Substitutions in a minibinder against a Clostridium DUF1540 protein

The target is a DUF1540 domain-containing protein from Clostridium.

Target sequence: MTTLRCTVSDCAHNKQSHCCNQTIGVGGGVNASAADETMCKDFIANAGSLTSSNEVPNPNLLITCNASSCVHNANRSCTANSVDISSNVTACTSCDTECSTFAEK

Starting minibinder: SRRLRRAARTVIAQARAARREKRSPEEKEFLDLLAEAAQFLMDNPNDAAETLSRRRELGYMADEIGKDDLHVILKRFKRAIREHFQ

Predicted complex (target, then binder):
Amino acid sequence: MTTLRCTVSDCAHNKQSHCCNQTIGVGGGVNASAADETMCKDFIANAGSLTSSNEVPNPNLLITCNASSCVHNANRSCTANSVDISSNVTACTSCDTECSTFAEK
Amino acid sequence: SRRLRRAARTVIAQARAARREKRSPEEKEFLDLLAEAAQFLMDNPNDAAETLSRRRELGYMADEIGKDDLHVILKRFKRAIREHFQ
């Protein structure tokens, strides 16, 4: 379990800077070399969020990760104690998000 | 600029290399449009609005396809855009 803070407030799963999902996947493939080459694969744009409004923020998630170049990656799982997911812009797609905790080996 | 052209040509080369692999029609269309968008940026380096519009459309396509290697090429195109328009 990893503590997740997510500042992507445009995501339908975001509540109070946490994610309501039980798990997320971080993408970036084996050759990602910087945080801006990663993304949250579970981003859903909050276009008037019609998913469950009774979802509870979950501060501790299972995080899978394909960015094997990250020091925190072990067998496609994240071993960091905490992870930050962020965006520099209004996020419309997964491509607008990134794992700011990414650190190249 | 030389930096812009080098970055855009790298994106085009990566998109074309990925296109030569076994790909679905949707993946081929994405890679063609990505190469076209990078070429557009080189040919029209001051047209931020159209460049960003093409980038946004590619983002929706990449999410629908859901393949990490295609997302990474798009991320490199986004970096080229960001560095050029800083």

All structures and binding outcomes here come from computation, not from experiment.

The first candidate changes binder glycine 59 to threonine, and the result is a large predicted loss. The glycine, in helix 3, only grazes target Thr93, and with threonine the binder can no longer be placed reliably. There may be no room for a branched side chain here.

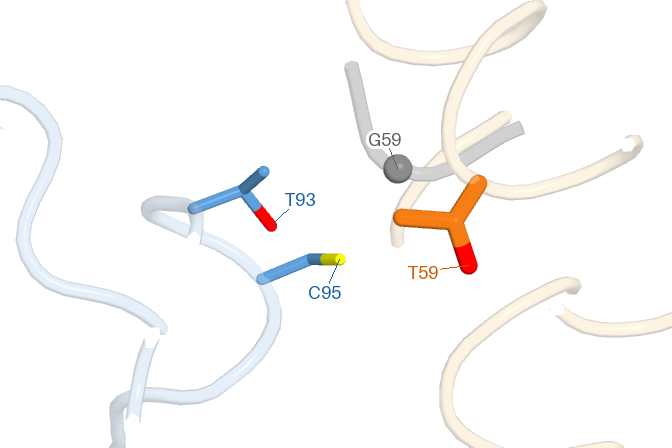
Glycine 59 to threonine near target Thr93 and Cys95, with the old residue gray, the new one orange and the target's residues blue. Throughout, dashed lines are the polar contacts of just the one model drawn; some don't hold up in repeat predictions, and the text doesn't count them.

Lysine 78 to leucine, in helix 4, ranks better. The lysine rests against target Cys95, hydrogen bonds to its backbone and forms a salt bridge with Asp96. Leucine keeps only the packing, which suggests that nonpolar cover for Cys95 is worth more here than those polar links. This candidate becomes the parent sequence.

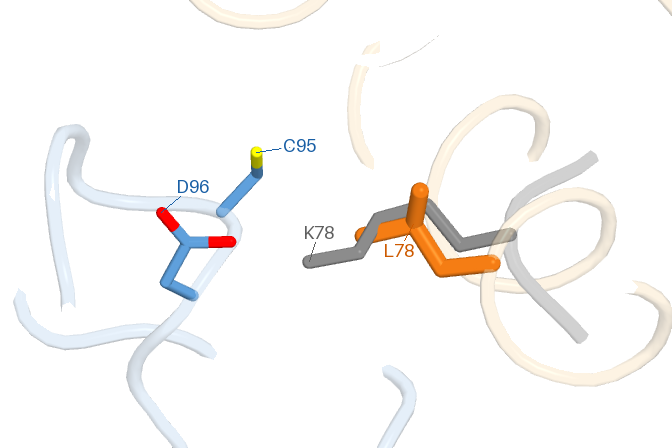
Lysine 78 to leucine beside target Cys95 and Asp96.

With arginine 82 to threonine, predicted binding is reduced. The arginine reaches from helix 4 to form a salt bridge with target Asp36, while the short, neutral threonine makes no lasting contact. The missing charge pair is the likely cost, and the arginine stays.

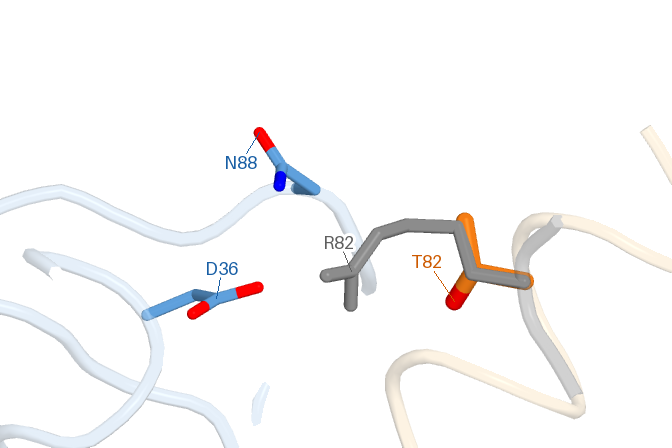
Arginine 82 to threonine with target Asp36 and Asn88.

Glutamate 26 to alanine leaves predicted binding essentially unchanged. Neither residue engages the target from this site in helix 2, and the substitution is not carried forward.

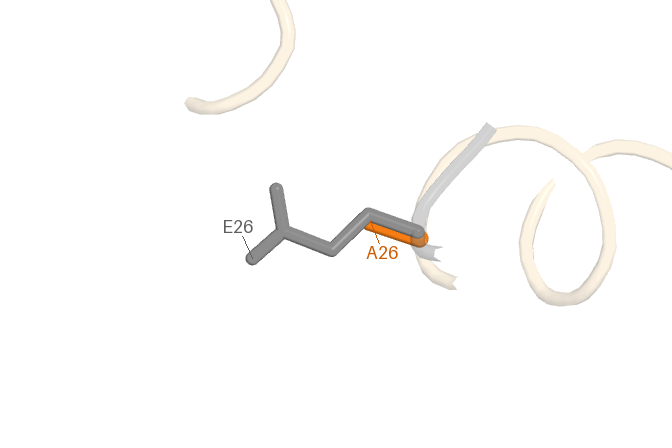
Glutamate 26 to alanine, with no target residue near enough to draw.

In helix 3, aspartate 63 to glutamate ranks about level with the parent sequence. Both carboxylates hydrogen bond to the backbone of target Ser94, although glutamate gives up the packing against that residue. The bond seems to tolerate an extra methylene. Aspartate is retained.

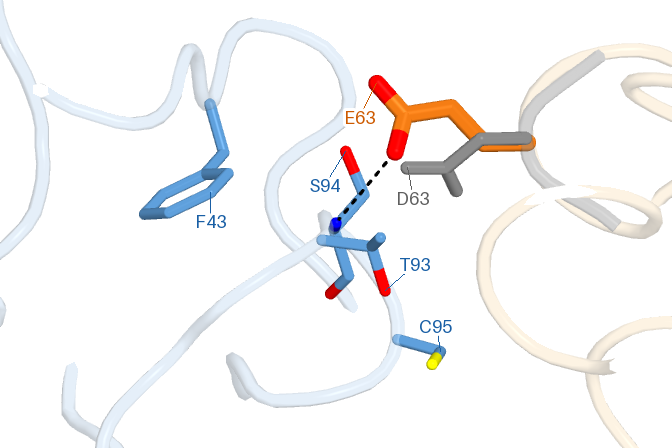
Aspartate 63 to glutamate among target Phe43, Thr93, Ser94 and Cys95.

Leucine 78 to methionine is computed to be neutral. Each lies against target Cys95, so one nonpolar side chain apparently serves about as well as the other. The parent sequence keeps leucine.

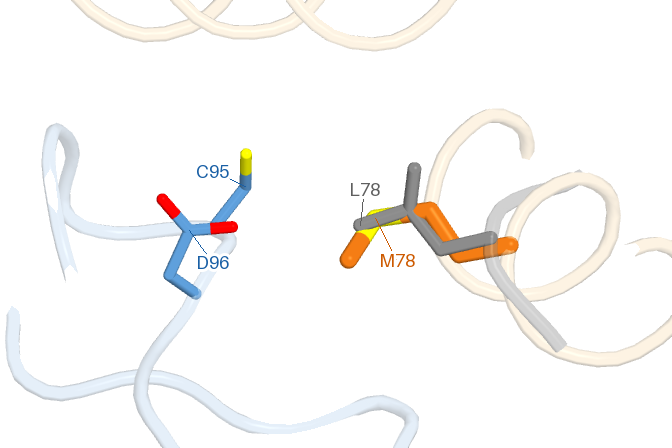
Leucine 78 to methionine next to target Cys95 and Asp96.

For lysine 75 to glutamate, predicted affinity falls sharply. This helix 4 lysine lies along target Asp36, Glu37 and Cys95 and hydrogen bonds to the backbones of Thr38, Cys95 and Thr97. The glutamate candidate yields no dependable bound structure and is dropped. A carboxylate cannot donate those bonds, and the neighboring acids probably repel it.

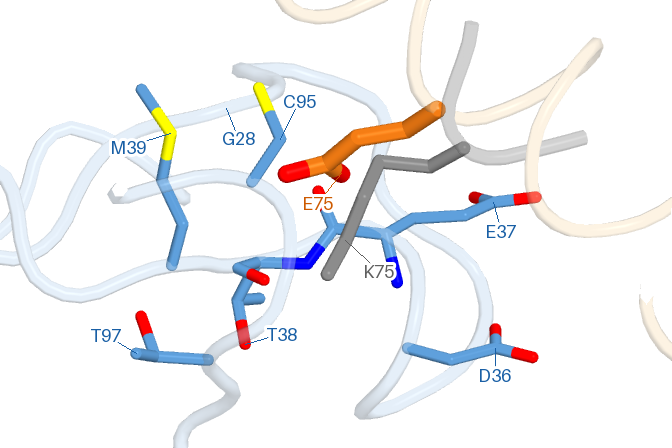
Lysine 75 to glutamate with target residues including Asp36, Glu37, Thr38, Cys95 and Thr97.

Threonine 10 to glutamate, in helix 1, brings neither a predicted gain nor a loss. The position has no persistent contact with the target before or after, and threonine remains.

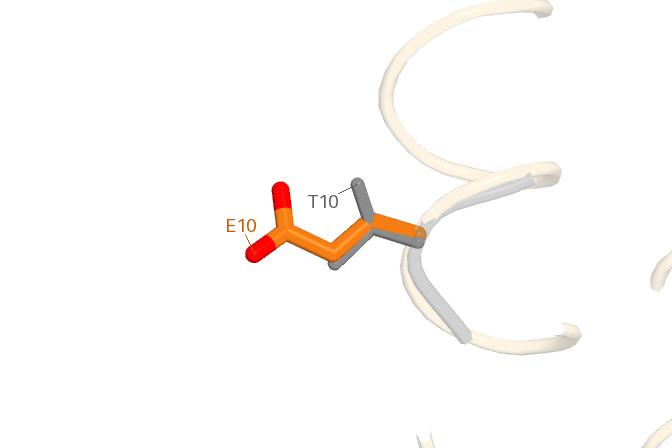
Threonine 10 to glutamate, too far from the target for any of its residues to appear.

Aspartate 68 to glutamate, in helix 4, ranks about the same. The aspartate touches target Gly27, hydrogen bonds to Asn66 and the Gly28 backbone, and pairs with Lys41. Glutamate keeps both hydrogen bonds, adds one to the Gly29 backbone and shifts its packing to Gly29 and Asn66, but loses the salt bridge. Binder Val72 and Arg76 also shed contacts. The changes may roughly cancel, and the substitution is not adopted.

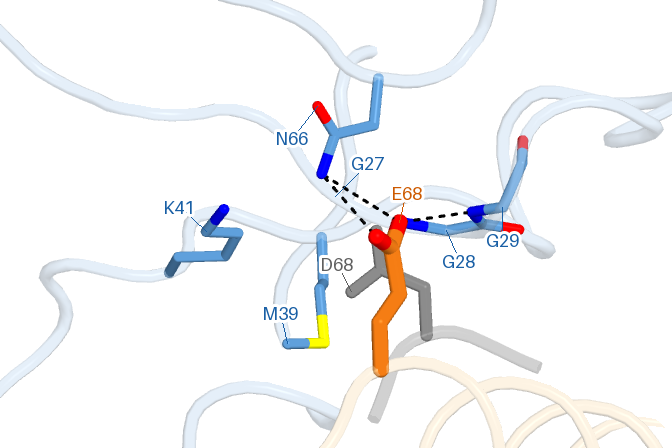
Aspartate 68 to glutamate facing target Gly27, Gly28, Gly29, Lys41 and Asn66.

Arginine 76 to asparagine is computed to be unfavorable. From helix 4, the arginine leans on target Glu37, forms a salt bridge with it and hydrogen bonds to the Asn31 backbone. Asparagine holds none of these contacts, presumably because it lacks both reach and charge, and it is set aside.

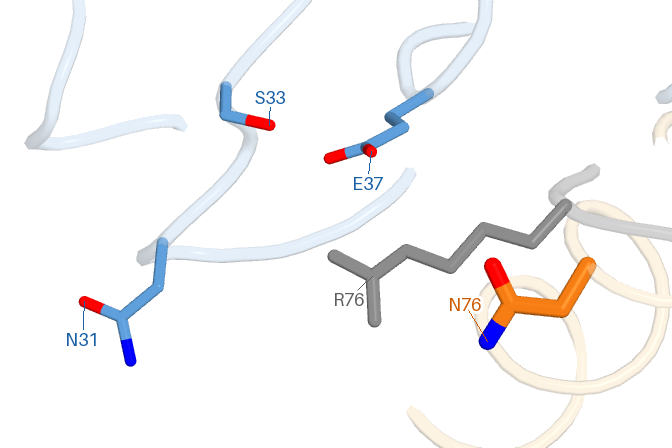
Arginine 76 to asparagine near target Asn31, Ser33 and Glu37.

Changing arginine 55 to isoleucine in helix 3 gives a predicted loss. A salt bridge with target Asp96 disappears, and isoleucine offers no stable contact in exchange. The arginine is kept; it may matter more now that binder position 78 no longer pairs with the same acid.

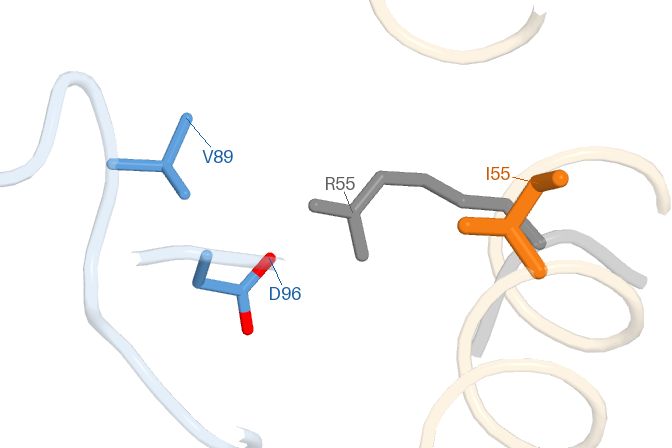
Arginine 55 to isoleucine with target Val89 and Asp96.

The candidate carrying aspartate 68 to serine ranks worse and is discarded. Serine only brushes target Asn66, where aspartate links Gly27, Gly28, Lys41 and Asn66. It appears too short to span this site, and it has no charge to offer Lys41.

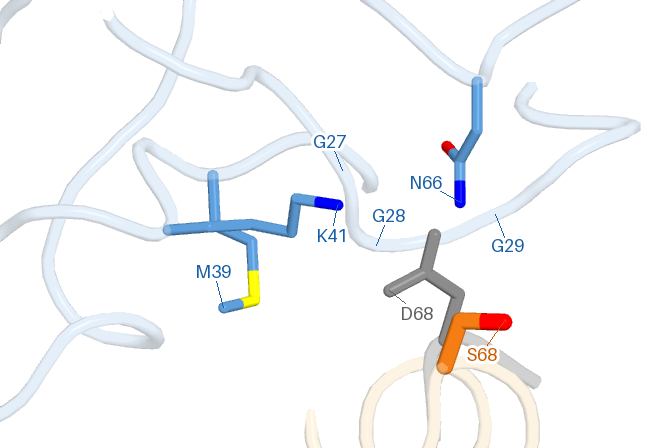
Aspartate 68 to serine beside target Gly27, Gly28, Gly29, Met39, Lys41 and Asn66.

After methionine 42 to leucine, predicted binding is about unchanged. This helix 2 position makes no regular contact with the target in either form, and the parent sequence stands.

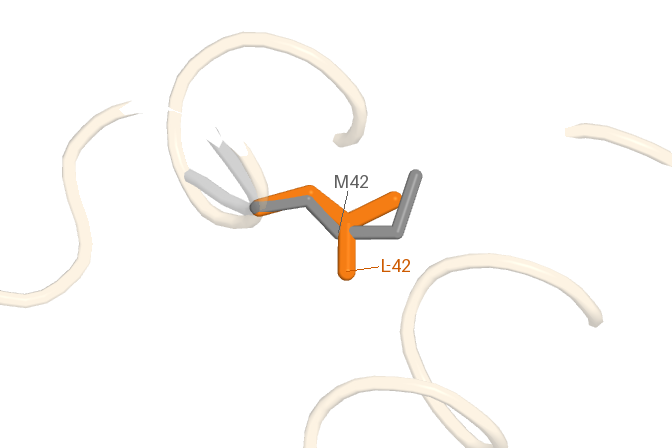
Methionine 42 to leucine, with no target residue in drawing range.

With histidine 71 to methionine, in helix 4, predicted affinity rises. In the parent sequence the histidine contacts only target Met39, whereas methionine reaches Met39, Lys41 and Cys95. A flexible nonpolar chain plausibly fits between the two sulfur-bearing residues and the lysine's hydrocarbon stem better than a rigid polar ring. Elsewhere, binder Asp63 gains packing against target Thr93, and binder Arg82 against target Asn88. This is now the parent sequence, carrying both Met71 and Leu78.

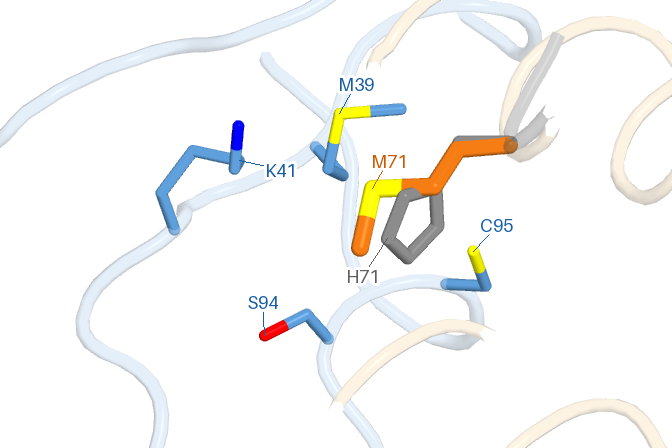
Histidine 71 to methionine among target Met39, Lys41, Ser94 and Cys95.

Lysine 75 to isoleucine ranks far worse. Isoleucine still fits against target Glu37 and Cys95 and adds Met39, but the backbone hydrogen bonds to Thr38, Cys95 and Thr97 are gone, and binder Asp68 and Met71 lose some packing. Together with the glutamate result, this points to the lysine's ammonium group as the important feature. Lysine stays.

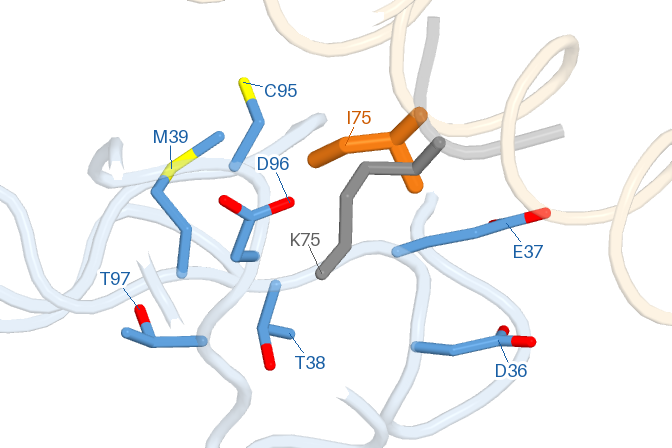
Lysine 75 to isoleucine surrounded by target Asp36 through Met39 and Cys95 through Thr97.

Aspartate 63 to histidine reduces predicted binding. The ring still meets target Thr93 but does not make the hydrogen bond to the Ser94 backbone. Since glutamate preserves that bond and holds its rank, an acidic acceptor seems to be what this site needs. Histidine is not kept.

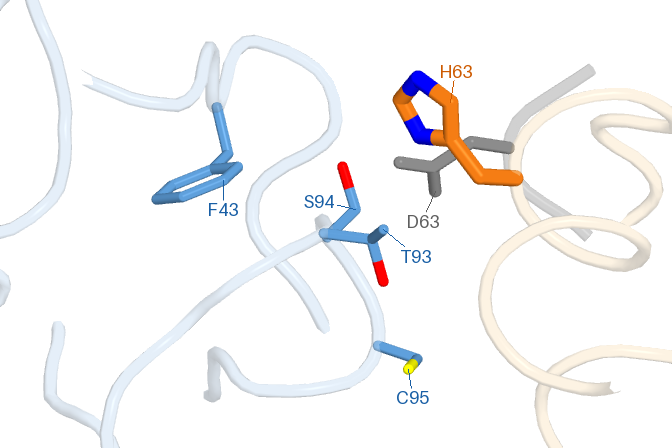
Aspartate 63 to histidine near target Phe43, Thr93, Ser94 and Cys95.

Leucine 78 to tyrosine makes no appreciable difference to predicted affinity. Tyrosine covers target Cys95, as leucine does, and extends to Asp96, but the added contact brings no evident benefit. Leucine remains in place.

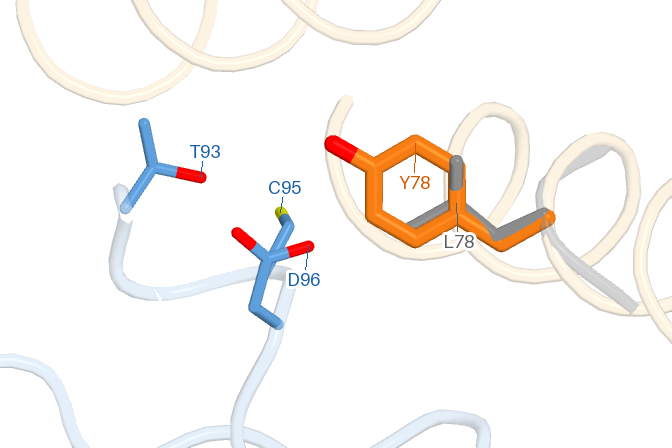
Leucine 78 to tyrosine alongside target Cys95 and Asp96.

Aspartate 68 to serine, now in the parent sequence containing Met71, is again computed to be unfavorable. The aspartate's hydrogen bonds to target Gly28, Gly29 and Asn66 and its salt bridge with Lys41 give way to a few glancing contacts. The repeat supports the inference that a carboxylate belongs here, and serine is rejected.

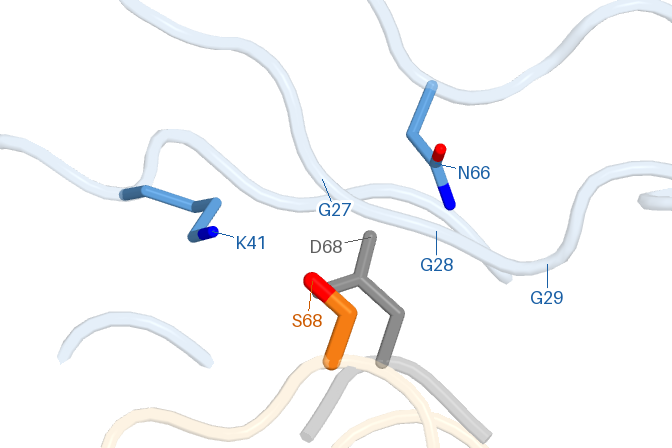
Aspartate 68 to serine with target Gly27, Gly28, Gly29, Lys41 and Asn66.

The best design overall combines lysine 78 to leucine with histidine 71 to methionine. It ranks far better than the starting minibinder, and its interface is predicted with confidence.

Final sequence: SRRLRRAARTVIAQARAARREKRSPEEKEFLDLLAEAAQFLMDNPNDAAETLSRRRELGYMADEIGKDDLMVILKRFLRAIREHFQ

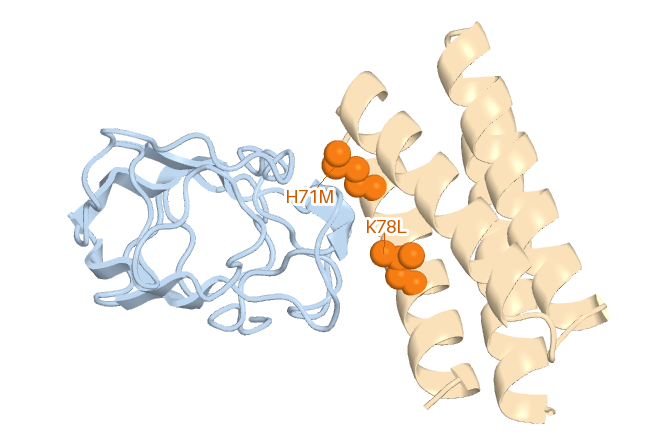
The whole final complex, with the target pale blue, the binder pale orange and the substituted Met71 and Leu78 side chains as orange spheres.

The predictions favor a binder that meets this target mainly through helix 4, with support from helix 3. Around target Met39 and Cys95 they favor nonpolar packing: methionine at binder position 71, and leucine at 78, where methionine or tyrosine does about as well. Binder Tyr60, Val72, Leu74 and Arg79 also contact the target, but no candidate tests them.

Around that patch, the predictions favor long, positively charged binder side chains: Lys75 to bond with the target's backbone, and Arg55, Arg76 and Arg82 to pair with target Asp96, Glu37 and Asp36, respectively. Binder positions 63 and 68 do best with a carboxylate, either aspartate or glutamate, which accepts backbone hydrogen bonds from target Ser94 and the glycine-rich loop, respectively.

The largest predicted losses come from replacing Lys75 with an acidic or nonpolar residue and from putting threonine in place of Gly59. Shorter neutral residues at 55, 76 and 82, histidine at 63 and serine at 68 are also best avoided. The substitutions away from the interface, at 10, 26 and 42, leave predicted binding about where it is.